This site on a Bet v I/Major latex protein domain-containing protein from Asteraceae posed a mixed chemical problem. A strand offered backbone groups for hydrogen bonding, while the neighboring helix presented hydrophobic side chains interspersed with polar and acidic ones. All structures and outcomes described here were computed by a predictive model, not measured, and real binding may differ.

Target sequence: MVLTGKLIMCLDISSRGDMFHDLFRHRPNDMASIIPDKLHGCDILEGERGAVGSVICWDYTQDGEKKRTKEIIEEVDETNHKIVLNVIEGDLLGDLYKSFKIIFHVEPKGDGQLAIWTLEFEKLHKDVPYPTSFMDYILQVTIDIDAHNNE

Starting minibinder, 91 residues: SKPIEVEEIEPEIKRKDGVIEAELNMKMKIGDYPLTKNINLIVDDDVEKIVVPPANVLFTATNLTGEIADVVILRRKPDGEIEEETLKIRL

Backbone model:
């Protein structure tokens, strides 16, 4: 029985990839001002802001429900504007997933940029839903940030 | 509030090294905002449905133990019309 899966979402964006990378890694609390209905803050629990190995905790609202998720910054690639977040605790993981990684990076595409979100996960049992609702939340966050930056 | 439109859907399902790799490639818009959504899964033969919000796409693949998968895609267009596409994909 295969409980592992991967969801990939590609989105055309007008913003630079280093802008999104900087927001997610170094200035995540600025997003609470940009999209206050979706994101409320990101606290450092261990280590330094944006450092590989640091532990962070996001406070957010998904589908009208306030949620909190703890993550370790596992990998950063500044050239590809990449960040890998290993989810270790909280509402996203719940009693649903044995493992869950959130990966963001940017590739050039024509005259613009392609934002790429990847969710890699292992479900605890076969009846656990695929994390499509979380991916849709990420989509809305990304659209709102990109739209704000191009106002 | 912003209308969601799925413009193209291209499913791909293949069996490789004892696993099923399922991919659903979509070109879509939310309002005027274009995006491509790729659903890529490594699944076993008892996975029958994937619901893809917010586009309201239902992707169903059956007969995954056989040689030809039966695929049904339902999507709700912005005008409320439901489109159905059926495909047979060789595994």
């Amino acid at each position: 029985m295969v409980l592992t899966g991967k969801l990939i979402m590609c989105l055309d964006i007008s913003s630079r990839g280093d802008m999104f990378h900087d927001l997610f890694r170094h200035r995540p609390n600025d997003m609470a001002s940009i999209i206050p209905d979706k994101l409320h803050g990101c606290d450092i629990l261990e280590g330094e802001r944006g450092a590989v190995g640091s532990v962070i905790c996001w406070d957010y609202t998904q589908d009208g429900e306030k949620k909190r998720t703890k993550e370790i910054i596992e990998e950063v690639d500044e050239t590809n504007h990449k960040i890998v977040l290993n989810v270790i605790e909280g509402d996203l993981l719940g009693d649903l997933y044995k493992s869950f990684k959130i990966i963001f990076h940017v590739e050039p595409k024509g005259d613009g940029q392609l934002a790429i979100w990847t969710l890699e996960f292992e479900k605890l049992h076969k009846d656990v839903p695929y994390p499509t609702s979380f991916m849709d939340y990420i989509l809305q966050v990304t659209i709102d940030i990109d739209a704000h930056n191009n106002e | 509030s912003k209308p969601i439109e799925v413009e193209e859907i291209e499913p791909e399902i293949k069996r490789k090294d004892g696993v099923i790799e399922a991919e659903l490639n979509m070109k879509m818009k939310i309002g005027d905002y274009p995006l491509t959504k790729n659903i890529n899964l490594i699944v076993d033969d008892d996975v029958e449905k994937i619901v893809v919000p917010p586009a309201n796409v239902l992707f169903t693949a059956t007969n995954l133990t056989g040689e030809i998968a039966d695929v049904v895609i339902l999507r709700r267009k912005p005008d409320g019309e439901i489109e159905e596409e059926t495909l047979k994909i060789r595994l």

In the starting model, the binder's third strand paired with the target's strand, with binder Thr36, Asn38 and Asn40 bonded through the backbone to target Cys10, Ile8 and Lys6, respectively. Binder Leu41 lay against target Leu7 and Tyr130, and binder Lys37 formed a salt bridge with target Asp136. The binder's fourth strand met the helix at target Thr132 and Asp136.

## Candidate 1: Pro54Met

Consider Pro54Met, in the fourth strand: relative to the starting design, predicted affinity was raised greatly. Proline had only grazed target Asp136, and methionine lightly touched both Thr132 and Asp136. The larger change was a shift in pose, with binder Ile4 now meeting target Gln140, and binder Met28 and Lys37 meeting target Leu139.

Replacing proline restores a backbone NH and loosens the local geometry, so the gain may have come from letting the whole binder settle differently. This design became the incumbent.

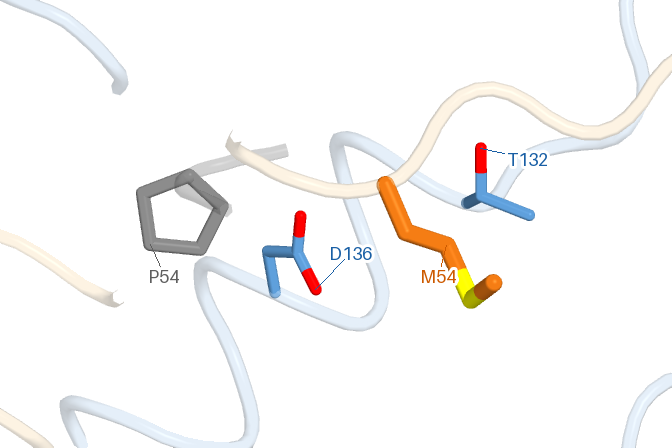
Pro54Met near target Thr132 and Asp136, with the old binder laid onto the new pose, the old side chain gray, the new one orange and target residues blue. Each close-up shows one of several predicted models, with close polar atoms joined by dashes; the discussion ignores those that don't recur across predictions.

## Candidate 2: Asn40Lys+Pro53Asp

With Asn40Lys+Pro53Asp, modelled binding was enhanced. In the shifted pose, binder position 40 paired with the backbone of target Ile8; lysine kept that bond and also rested against Ile8, plausibly through its long hydrocarbon stem. Binder Asp53 retained proline's backbone hydrogen bond to target Thr132.

Target Asp136 lost its salbridge partner, binder Lys37, but gained packing from binder Met54 and a backbone hydrogen bond from Ala55. Neither edit could be credited alone, and both were carried forward.

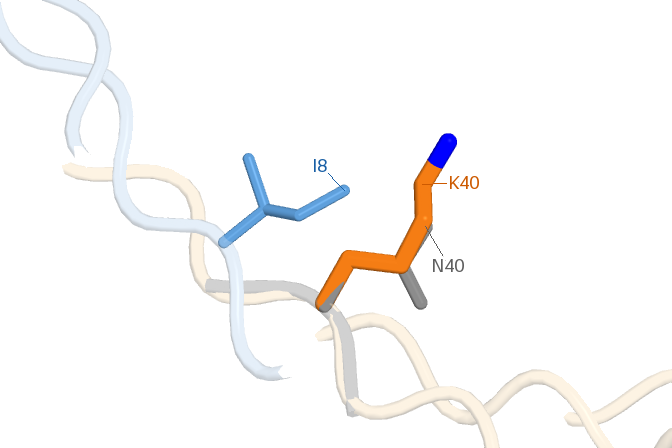
Asn40Lys beside target Ile8.

## Candidate 3: Val52Ile

The Val52Ile variant was predicted to keep about the affinity of the incumbent. Either side chain at this fourth-strand position only brushed target Thr132, so the extra carbon apparently found little to bury. The salt bridge from binder Lys37 to target Asp136 returned without evident benefit, and valine stayed.

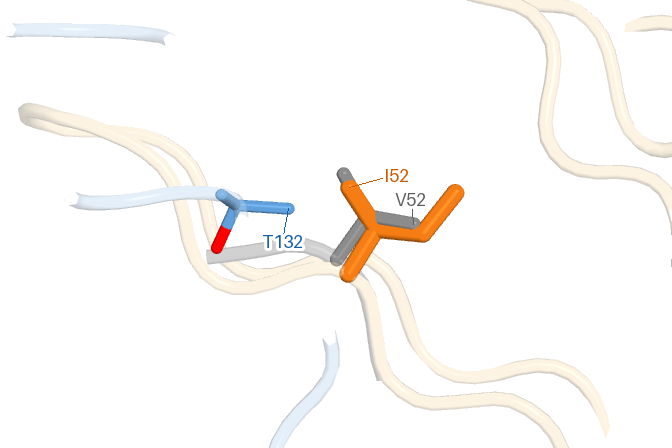
Val52Ile beside target Thr132.

## Candidate 4: Leu35Val+Met54Tyr

The computed effect of Leu35Val+Met54Tyr on binding was detrimental. In the third strand, valine still reached target Ile143, as leucine had. Binder Met54 had lain across target Thr132, Met135 and Asp136, whereas tyrosine kept only Asp136, and binder Val47 also parted from target Val2.

A rigid ring may have followed the helix less well than a flexible thioether chain, although the shorter residue at position 35 could have shared the blame. Both edits were dropped.

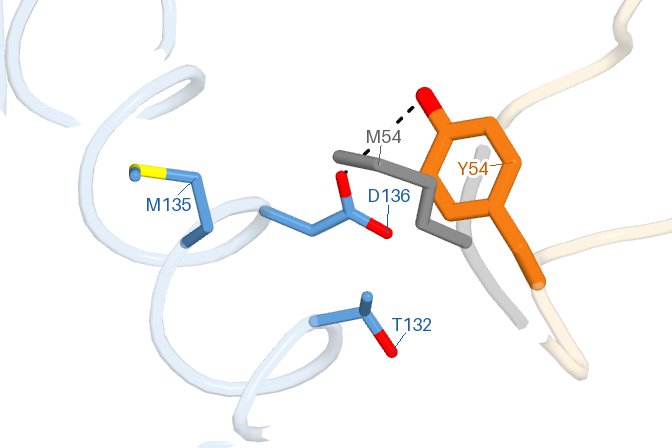
Met54Tyr with target Thr132, Met135 and Asp136.

## Candidate 5: Ser1Asn

In the Ser1Asn variant, predicted recognition of the target was about equal to that of the incumbent. At the binder's N-terminus, a hydrogen bond to target Gln140 gave way to simple packing, while binder Leu35 picked up target Leu11. A polar bond at a chain end competes with water and was probably worth little. Serine was retained.

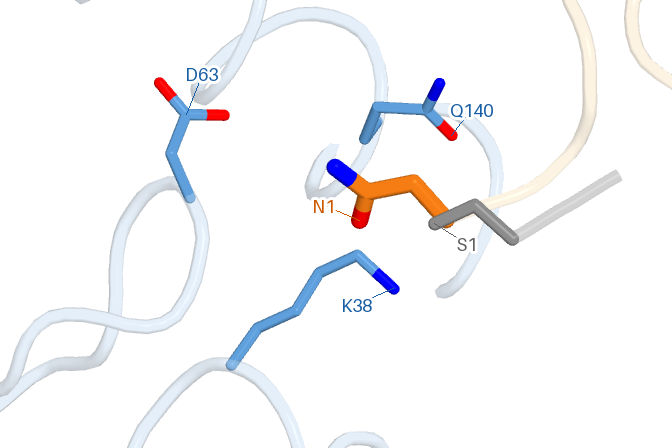
Ser1Asn with target Lys38, Asp63 and Gln140.

## Candidate 6: Leu41Phe+Asp46Glu

In the predictions, Leu41Phe+Asp46Glu appeared to compromise binding severely. In the third strand, phenylalanine kept leucine's contacts with target Leu7 and Tyr130 and extended to Thr132. In the following loop, glutamate lay against target Val2 just as aspartate had.

Binder Ile39, however, lost its hold on target Met9. The bulkier ring may have disturbed the seating of the strand, but the paired edits left the cause unresolved. Neither was kept.

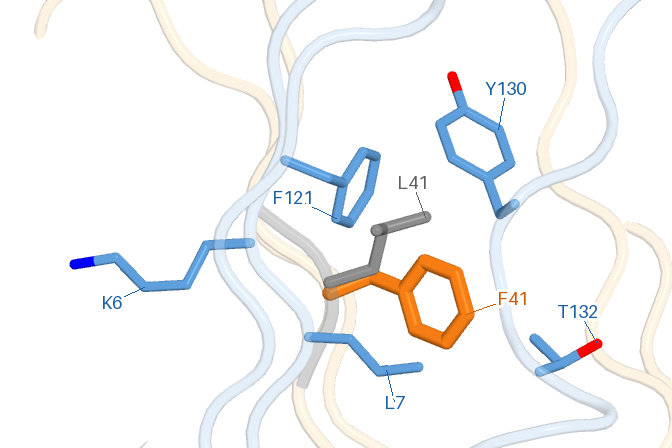
Leu41Phe among target Lys6, Leu7, Phe121, Tyr130 and Thr132.

## Candidate 7: Lys40Asp

Lys40Asp lowered the expected affinity relative to the incumbent. Aspartate preserved both the backbone pairing and the packing with target Ile8, so the contacts did not explain the loss. The reversed charge, or aspartate's poor tendency to form strands, could have contributed. Lysine remained.

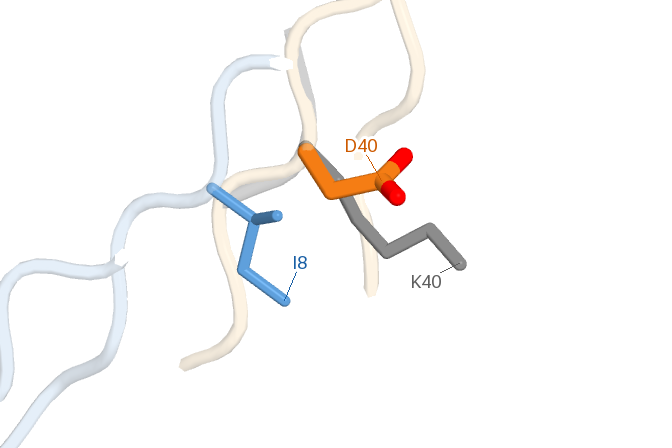
Lys40Asp beside target Ile8.

## Candidate 8: Asp53Glu

In the Asp53Glu mutant, computed binding was preserved. The longer acid made the same backbone hydrogen bond to target Thr132, an interaction that need not depend on side-chain length. Binder Val47 came away from target Val2 at no clear cost, and the incumbent stood.

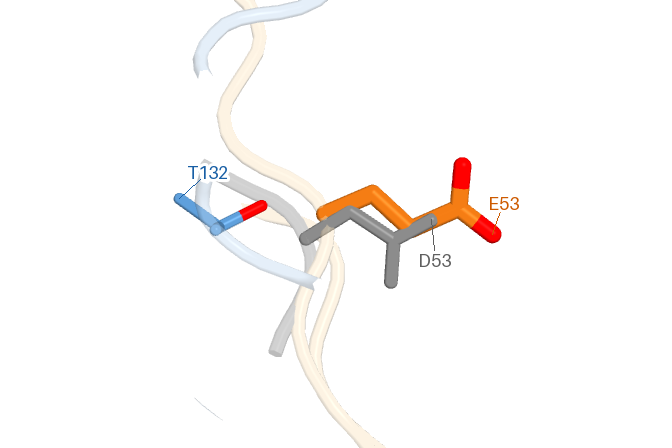
Asp53Glu beside target Thr132.

## Candidate 9: Asp46Gln

The Asp46Gln variant was expected to bind about as tightly as the incumbent. Glutamine sat against target Val2 as aspartate had, although binder Val47 again lost that partner. This loop position seemed to need neither a negative charge nor a short side chain, which turned suspicion toward Leu41Phe in candidate 6. The edit was not adopted.

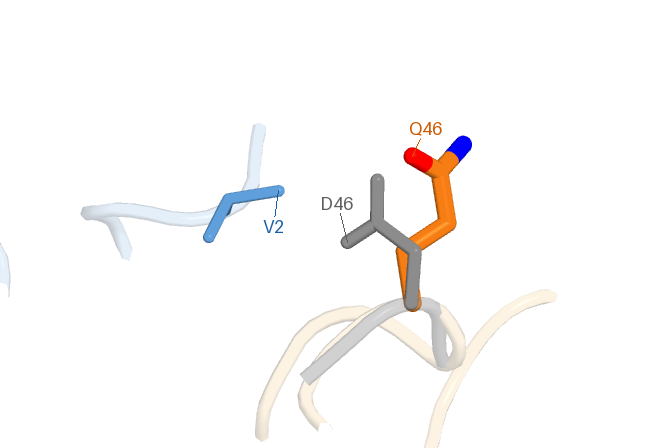
Asp46Gln beside target Val2.

## Candidate 10: Asp53Asn

The effect of Asp53Asn on predicted binding was neutral. The backbone bond to target Thr132 persisted, while binder Met54 slipped off target Asp136. Aspartate, glutamate and asparagine had now fared alike, suggesting that charge mattered little at this position. Aspartate stayed.

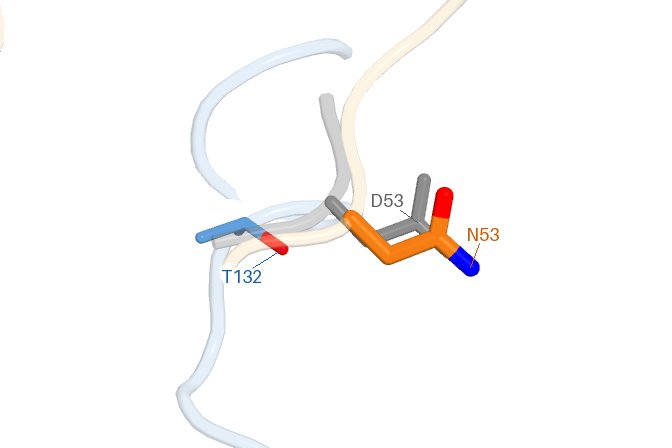
Asp53Asn beside target Thr132.

## Candidate 11: Leu41Val

In the Leu41Val variant, modelled recognition of the target was far poorer than in the incumbent. Valine still touched target Leu7 but no longer reached Tyr130, and binder Ile39 lost target Met9, as it had in candidate 6.

This single edit showed that position 41 was itself sensitive. Taken with the phenylalanine result, it suggested that hydrophobicity was insufficient, and that leucine's length and shape helped seat the neighboring stretch of strand. Leucine was kept.

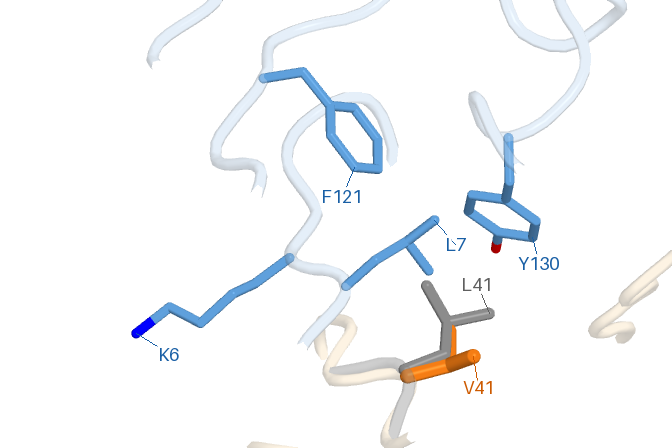
Leu41Val among target Lys6, Leu7, Phe121 and Tyr130.

## Candidate 12: Met28Val

By computation, Met28Val appeared to be neutral for binding. Methionine, in the second strand, had only skimmed target Leu139 in the incumbent, and valine made no lasting contact, so there was probably little to lose. Target Asp136 regained its salt bridge with binder Lys37 and lost contact with binder Met54. The incumbent was unchanged.

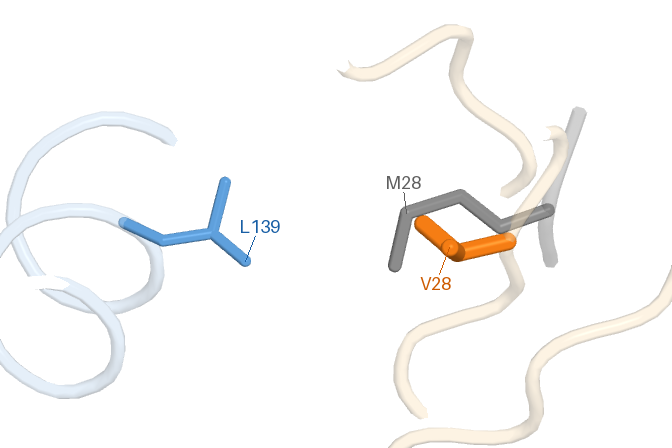
Met28Val with target Leu139.

## Candidate 13: Thr36Pro+Asn38Arg

Consider Thr36Pro+Asn38Arg, both in the third strand: predicted affinity was neither clearly raised nor lowered. Proline, like threonine, made only glancing contact with target Cys10, Leu11 and Asp12. Arginine kept asparagine's backbone pairing with target Cys10 and added packing against it.

Binder Ser1 also gained a hydrogen bond to target Lys38, and binder Val52 settled against target Thr132. These additions were either worth little or offset, perhaps by the cost of proline in a strand. Neither edit went forward.

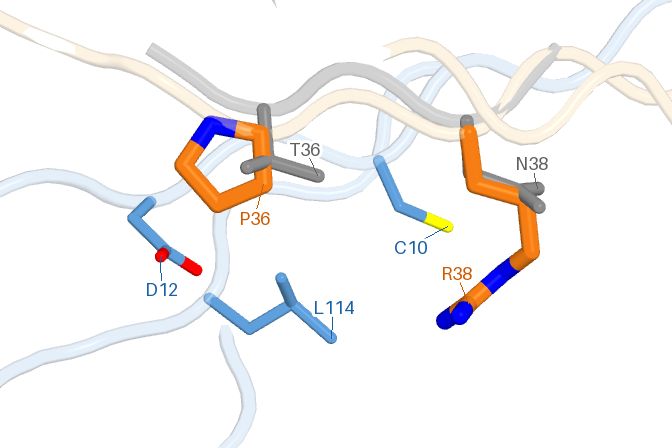
Thr36Pro+Asn38Arg with target Cys10, Asp12 and Leu114.

## Candidate 14: Lys37Leu

With Lys37Leu, predicted binding to the target was enhanced. In the incumbent, this third-strand lysine had lain against target Met9 and Leu139 without its original salt bridge. Leucine kept both partners, while binder Leu35 gained target Leu11 and binder Val52 gained target Thr132.

Leucine probably suited this nonpolar patch between strand and helix because it covered the surface without drawing a charged group away from water. This design became the incumbent.

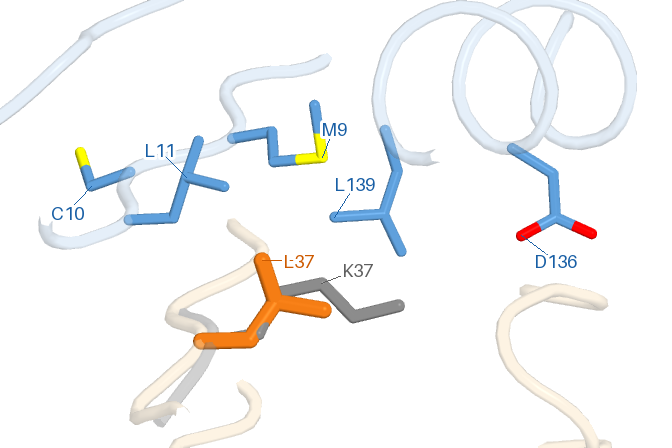
Lys37Leu among target Met9, Cys10, Leu11, Asp136 and Leu139.

## Candidate 15: Asn38Ile

The Asn38Ile variant was computed to keep roughly the affinity of the new incumbent. Isoleucine maintained the backbone pairing with target Cys10 and added no packing. As the arginine variant had hinted, this position seemed to contribute mainly through its main chain. Asparagine remained.

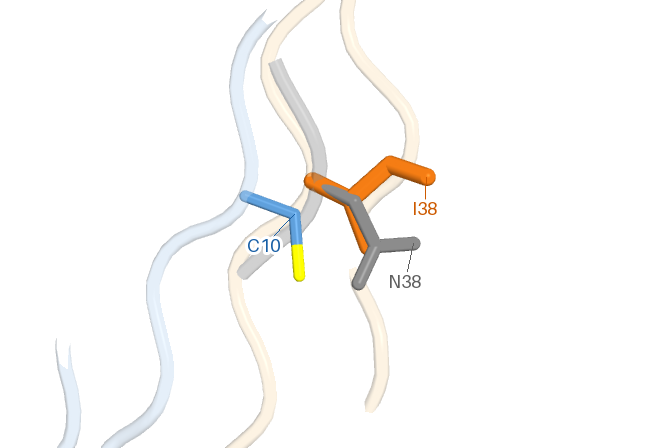
Asn38Ile beside target Cys10.

## Candidate 16: Ser1Arg

The modelled effect of Ser1Arg on binding was neutral. Arginine gave up serine's hydrogen bond to target Gln140 and found no stable partner, and binder Val47 left target Val2. Both contacts again looked dispensable, and the edit was set aside.

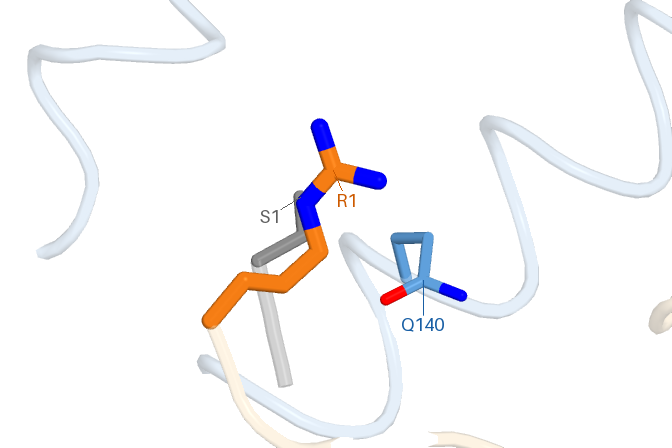
Ser1Arg with target Gln140.

## Candidate 17: Ile42Leu

In the Ile42Leu variant, expected recognition of the target roughly matched that of the incumbent. Leucine held the third strand's backbone bond to target Lys6 but lost isoleucine's packing against that residue, which suggested that the side-chain contact added little. Isoleucine was retained.

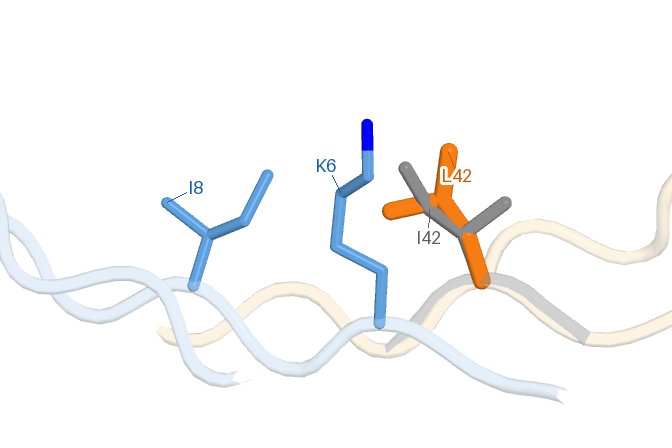
Ile42Leu with target Lys6 and Ile8.

## The final design

The best design was candidate 14, carrying Lys37Leu+Asn40Lys+Pro53Asp+Pro54Met. It was predicted to bind far better than the starting design, and its interface was modelled with confidence.

Final sequence: SKPIEVEEIEPEIKRKDGVIEAELNMKMKIGDYPLTLNIKLIVDDDVEKIVVDMANVLFTATNLTGEIADVVILRRKPDGEIEEETLKIRL

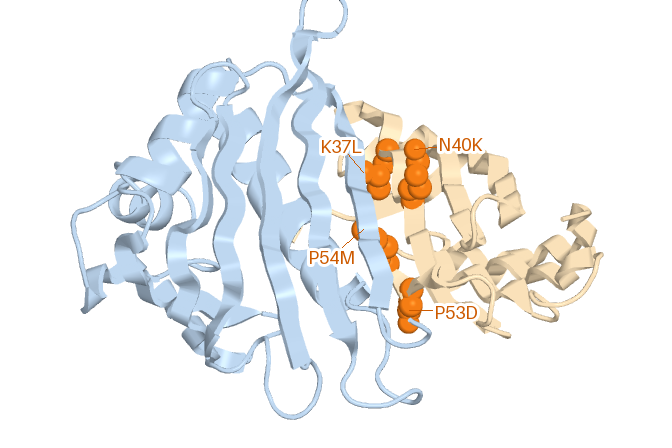
The whole final complex, with the target pale blue, the binder pale orange and the side chains that differ from the start as orange spheres.

## What the target wanted

The predictions favored a binder strand paired along the target's strand, with binder positions 38, 40 and 42 bonded to target Cys10, Ile8 and Lys6, a register two residues from the starting one. Positions 38 and 42 tolerated the replacements tried, whereas position 40 did better with lysine than with aspartate.

Hydrophobic side chains along that strand appeared to carry the interface: binder Leu35 on target Leu11 and Ile143, binder Leu37 on target Met9 and Leu139, binder Ile39 on target Met9, and binder Leu41 on target Leu7 and Tyr130. Single edits favored leucine over lysine at position 37 and, strongly, over valine at 41.

Against the helix, the models favored flexible methionine at binder position 54, spanning target Thr132, Met135 and Asp136, flanked by backbone hydrogen bonds from binder positions 53 and 55. Position 53 accepted either acid or asparagine, and the edits at binder positions 1, 28 and 52 made little difference, as did glutamine at 46.

The predictions argued against proline at binder position 54, aspartate at 40 and valine at 41. Phenylalanine at 41 and tyrosine at 54 were also suspect, although each was tried only alongside another edit.